The surface our binder covered was a stretch of helix, with a loop on either side, on the putative catalytic core of a MazG NTP pyrophosphohydrolase from Eubacteriales. It mixed hydrophobic patches with charged side chains, and the 75-residue minibinder laid its second and third helices against it. The structures and binding effects you will meet here were computed, not measured, and may be mistaken.

Here is the target: MGMTFQEAIQLYRDIYHRFEKVEGKPWGINGAMIELTKQMGDLSKCIMLQENYYSYQGKKPENLKENIGNELADILGQLIRIADCYGIDLEEAHKAARADEDMDLKRRGV

And here is the starting binder: SKSPDELEKEVEEALEELKELVKEKGKEDKFAGFIAAVELLLEVVREGKEDGPDVARDALSSQLEDINEFIAALR

We began with R57E, in the binder's third helix, where the arginine had no lasting contact with the target. With the substitution in place, the binder appeared in the prediction to match the starting design, which remained the incumbent, our best so far. The glutamate made no lasting contact either, which probably explains why reversing the charge mattered so little.

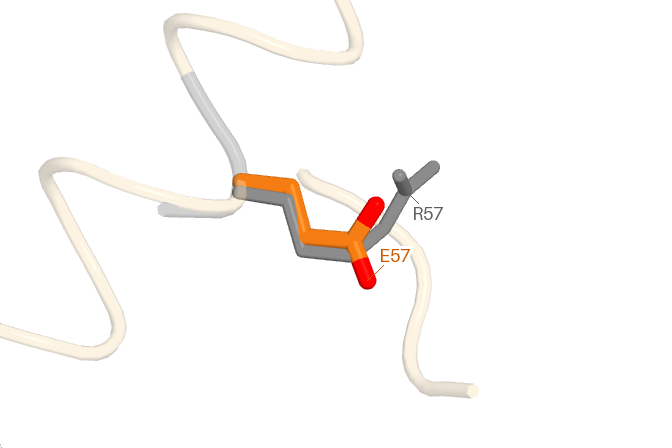
R57E has no target residue near enough to draw; close-ups show the old side chain in gray, the new in orange and target residues in blue. Only one of the repeated predictions is pictured each time, with dashes for its possible hydrogen bonds; the discussion ignores those that don't recur across predictions.

Along the same helix, Q63H replaced a glutamine that lay against target K38 and hydrogen-bonded to target D42. The variant's predicted affinity came out ahead, and it became the incumbent. The histidine kept the K38 contact, hydrogen-bonded to that residue's backbone and reached target G41. Glycine leaves a helix's backbone exposed, and a flat ring may have fitted that spot well.

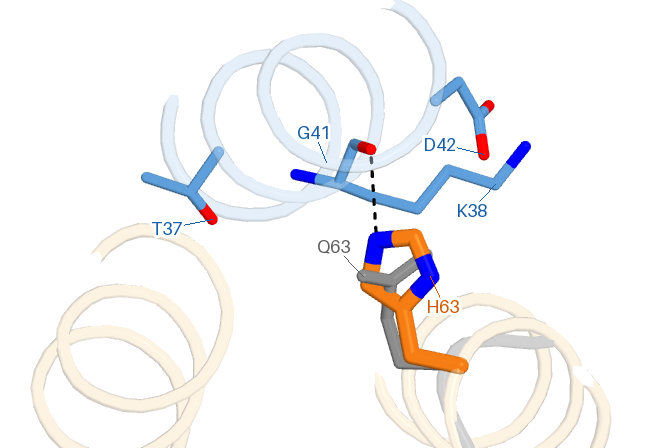
Q63H with target T37, K38, G41 and D42.

D51N took the charge off a second-helix aspartate that hydrogen-bonded to target N30. With it present, the binder's hold was expected to loosen. The asparagine only grazed N30, suggesting that a carboxylate was the better hydrogen-bond acceptor here.

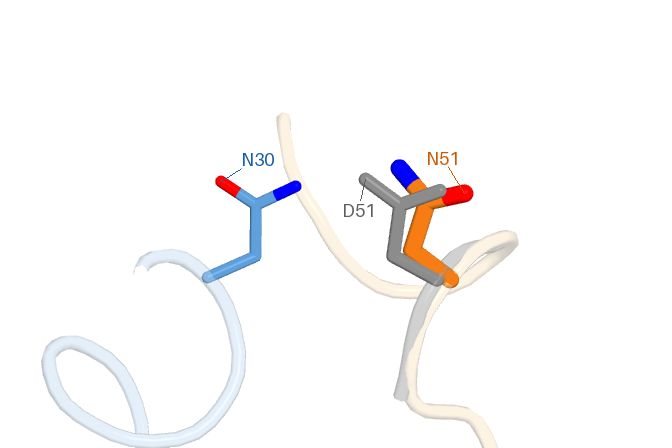
D51N with target N30.

V44A shortened a second-helix valine that rested on target M33 and I34. In the model, this binder appeared to outbind the incumbent, and it took over, carrying H63 along. The alanine touched only I34, and binder L41 lost its contact with target T37. Lost contacts hardly explain a gain; perhaps alanine eased crowding or steadied the binder's helix.

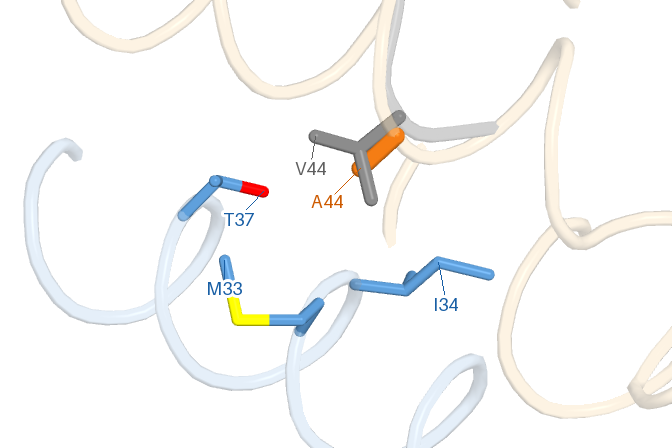
V44A with target M33, I34 and T37.

A59Q lengthened a third-helix alanine that sat against target K38. The computed affinity came out far behind the incumbent's. Yet the glutamine touched target I34 as well as K38, and binder S62 gained a hydrogen bond to K38. A long polar side chain may have been costly to bury where a methyl group fitted.

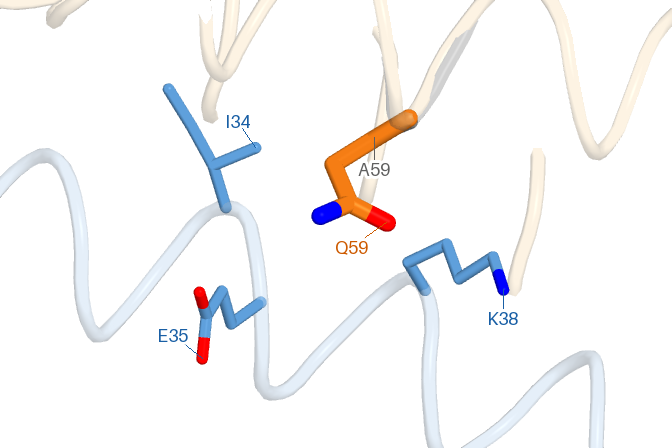
A59Q with target I34, E35 and K38.

D51E extended the aspartate bonded to target N30 by one carbon. The binder's predicted grip held about steady, and D51 stayed. The glutamate preserved the hydrogen bond, so, recalling the asparagine, we can infer that charge mattered more than length.

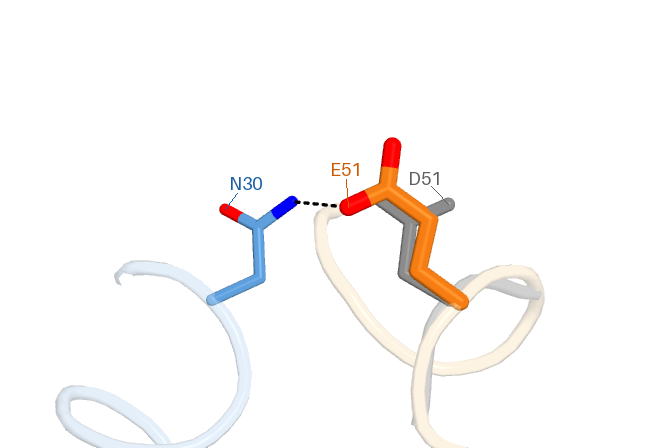
D51E with target N30.

E69D shortened a third-helix glutamate that formed a salt bridge with target K45, hydrogen-bonded to target Y54 and lay against both that tyrosine and Y56. So modified, the binder was predicted to underperform the incumbent. The aspartate lost the bridge and the bond and merely brushed the tyrosines. Here the charge apparently needed glutamate's reach.

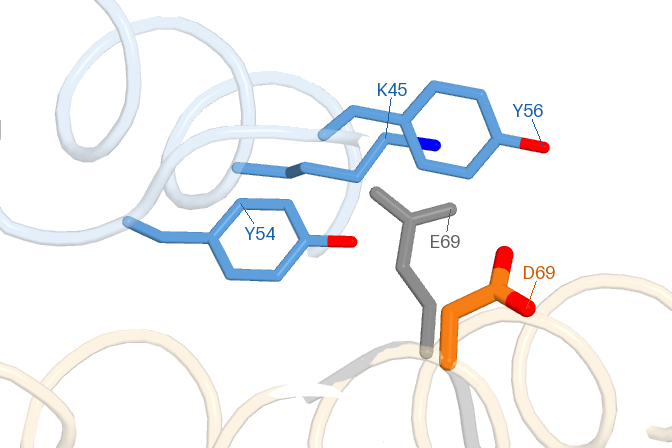
E69D with target K45, Y54 and Y56.

A44F put a ring in place of the alanine touching target I34. Set against the incumbent, its modelled affinity came out behind. The phenylalanine met target M33 and T37 instead, and binder F34 lost a backbone hydrogen bond to target S44. With alanine ahead of both valine and phenylalanine, room here seemed limited.

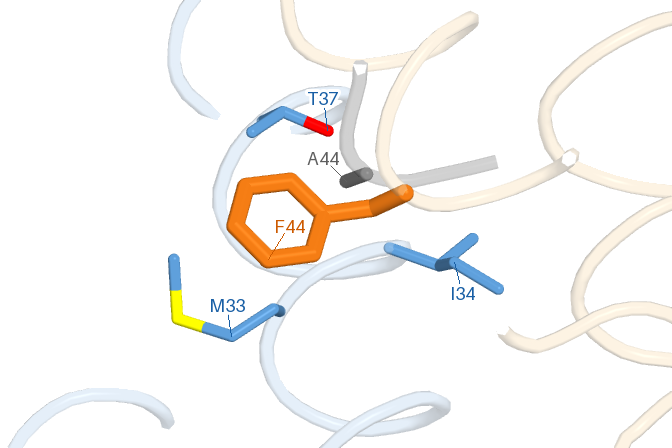
A44F with target M33, I34 and T37.

G33S/E47I changed two second-helix residues: a glycine that grazed target S44 and a glutamate that grazed target N30. With both present, the hold was predicted to tighten, and the pair joined H63 and A44 in a new incumbent. The serine hydrogen-bonded to S44, while the isoleucine stayed at the fringe of N30. The new bond is a tempting explanation, but neither substitution was tried alone.

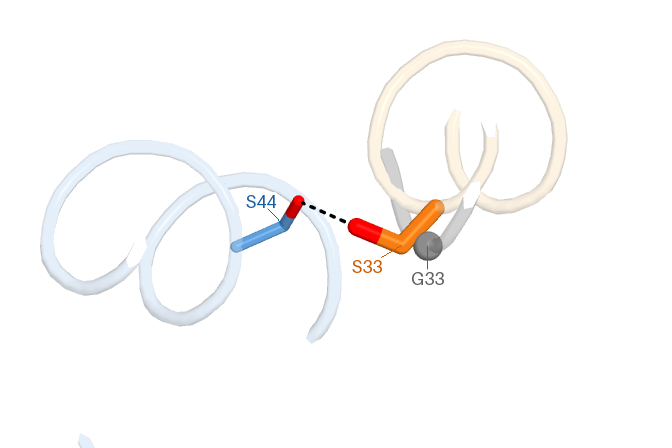
G33S with target S44.

F31Q exchanged a second-helix phenylalanine, which leaned on target M48, for a polar amide. This binder appeared in the calculation to fall far short of the incumbent. It could not be placed on the target with confidence, so its contacts were unknown. The ring against methionine may well have been a hydrophobic anchor.

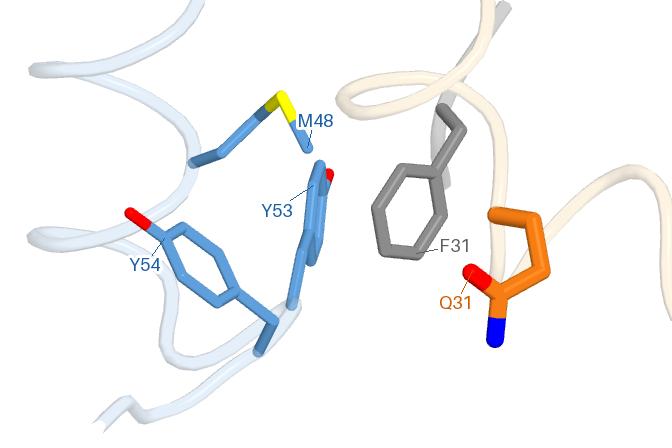
F31Q, laid onto the earlier design's pose, with target M48, Y53 and Y54.

A59Q returned on this newer background, again replacing the alanine against target K38. Its predicted affinity trailed by a wide margin. As before, the glutamine touched target I34 and K38, and binder S62 bonded to K38. The repeat strengthened the case for keeping this position small.

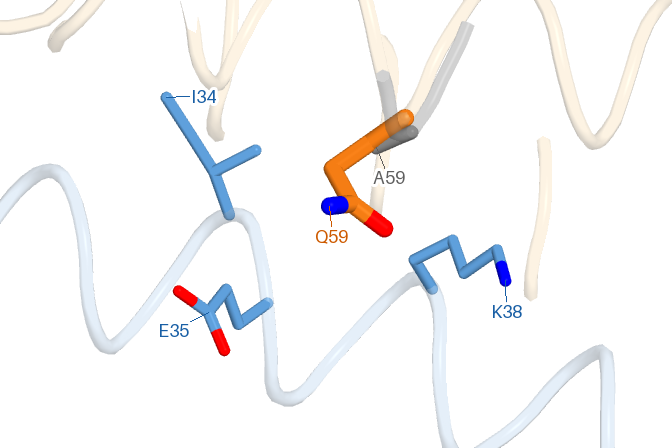
A59Q with target I34, E35 and K38.

D51E also returned, with the aspartate now making a backbone hydrogen bond to target K25 besides its bond to target N30. The hold was expected to stay much the same, and the incumbent stood. The glutamate gave up K25 but bonded to N30 and nestled against it, so either acid seemed to serve.

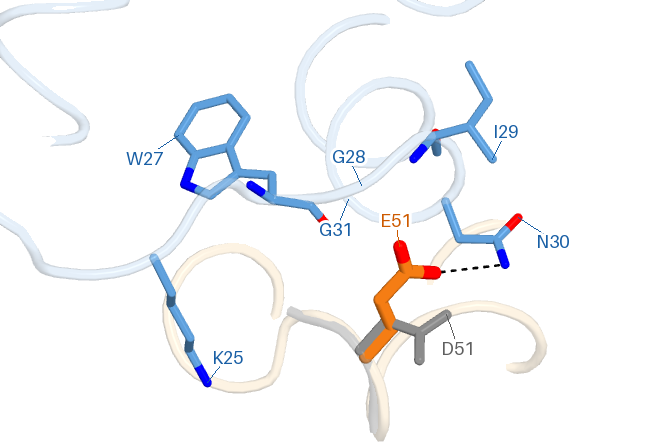
D51E with target K25, W27, G28, I29, N30 and G31.

F34E/H63S altered both contacting helices. The phenylalanine had covered target G41 and made a backbone hydrogen bond to target S44; the histidine had touched target K38, G41 and D42 and bonded to the K38 backbone. Together, the substitutions were predicted to leave the binder weaker than the incumbent. The glutamate kept the old contacts, adding target M48 and a further bond to S44, while the serine touched only K38, and neighboring contacts rearranged. Losing the rings over G41 may have hurt, though we cannot divide the blame.

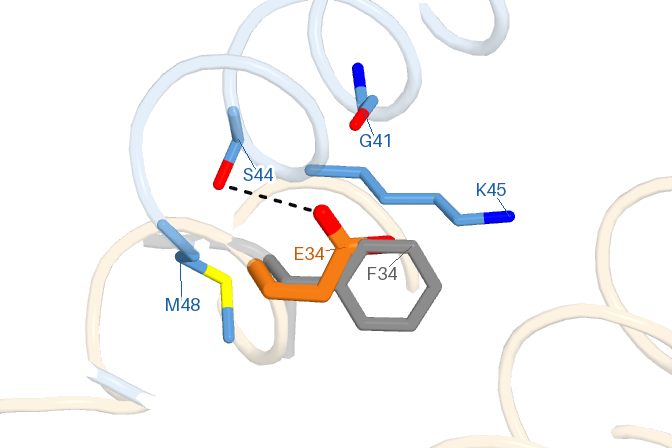
F34E with target G41, S44, K45 and M48.

I47V trimmed the isoleucine at the fringe of target N30. The computed affinity came out about even, and I47 stayed. The valine was just as peripheral, which probably explains the tolerance, although binder L40 picked up a contact with target M40.

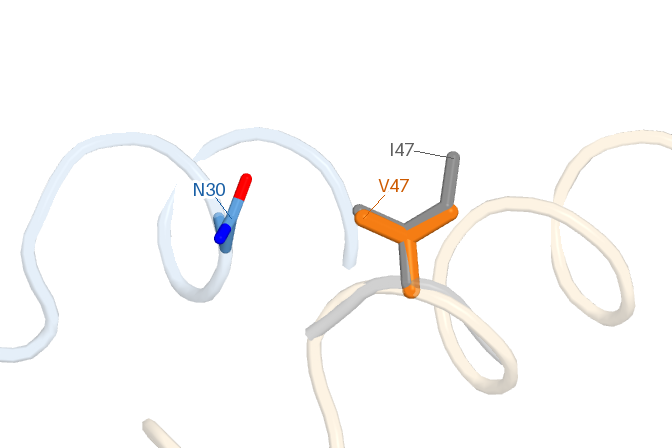
I47V with target N30.

L41Q made a second-helix leucine polar where it rested on target I34. The binder's grip was predicted to slacken. The glutamine left I34 to hydrogen-bond with target T37, and although binder S62 now touched target K38, binder H63 lost both K38 and target D42. The new bond apparently could not repay the lost hydrophobic fit and the disturbed histidine.

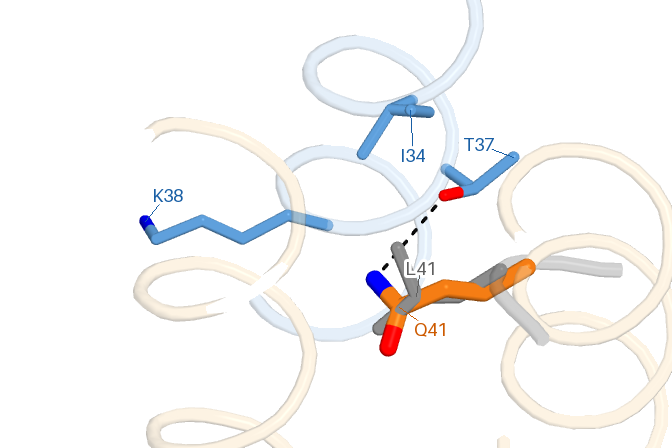
L41Q with target I34, T37 and K38.

V55I added a carbon to a third-helix valine lying against target W27 and I34. In the model, the binder appeared to equal the incumbent, so V55 remained. The isoleucine touched the same partners, suggesting that either branched side chain suited this patch.

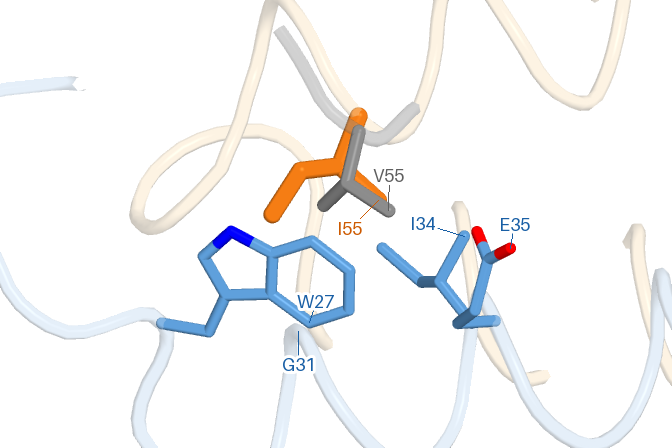
V55I with target W27, G31, I34 and E35.

F31M/F34Y replaced the phenylalanine on target M48 and the one that covered target G41 and made the backbone bond to target S44. The predicted affinity fell behind the incumbent's. The methionine still touched M48, the tyrosine kept the old contacts while spreading onto S44 and M48, and other contacts appeared nearby. None of that explains the decline, and neither substitution was isolated.

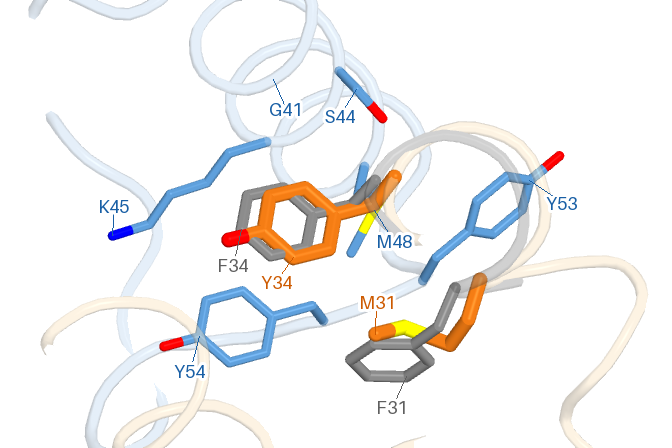
F31M/F34Y with target G41, S44, K45, M48, Y53 and Y54.

L41W enlarged the leucine resting on target I34. With tryptophan there, the hold was expected to loosen sharply. The ring spanned target I34, T37 and K38, and binder F34 gained contact with target S44, but binder H63 lost target D42. Bulk probably crowded the site; given the glutamine result too, it seemed to need leucine's size as well as its hydrophobicity.

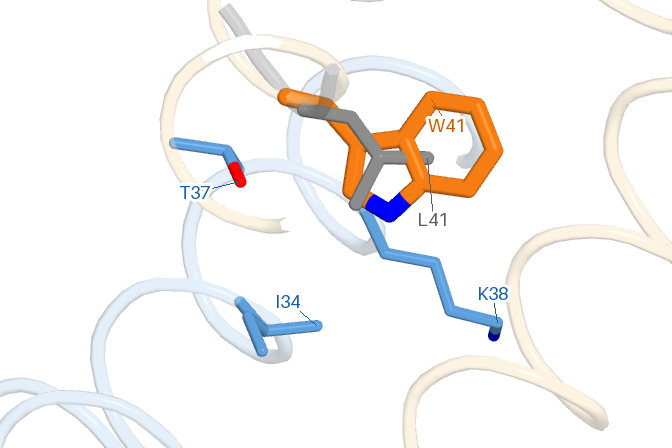
L41W with target I34, T37 and K38.

That left Q63H/V44A/G33S/E47I as the overall best, with a confidently modelled interface and predicted binding far better than the starting design's.

Here is its sequence: SKSPDELEKEVEEALEELKELVKEKGKEDKFASFIAAVELLLEAVRIGKEDGPDVARDALSSHLEDINEFIAALR

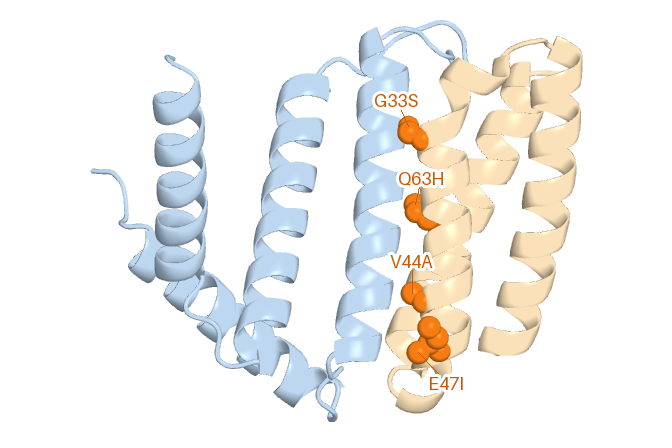
The final complex, with the target in pale blue, the binder in pale orange and side chains that differ from the start as orange spheres.

So what did this target want from a binder? The predictions favored hydrophobic side chains of well-matched size: F31 on target M48, L41 on target I34, and valine or isoleucine at binder position 55 on target W27 and I34. They favored alanine at binder positions 44 and 59, and histidine at 63, against target K38, G41 and D42.

Toward the ends of the interface they favored acids: aspartate or glutamate at binder position 51 for target N30, and the longer glutamate at 69 for target K45 and Y54. Binder S33, bonded to target S44, and F34, over target G41, also belonged to the favored design, though they were varied only alongside other substitutions. Binder D66 and F70 met target K45 but went untested, while positions 47 and 57 tolerated the single changes tried.

The predictions argued against glutamine at binder positions 31, 41 and 59, large rings at 41 and 44, a neutral amide at 51 and a shortened acid at 69. Several of those variants added contacts and still lost ground, so fit seemed to count for more than how much of the target a side chain touched.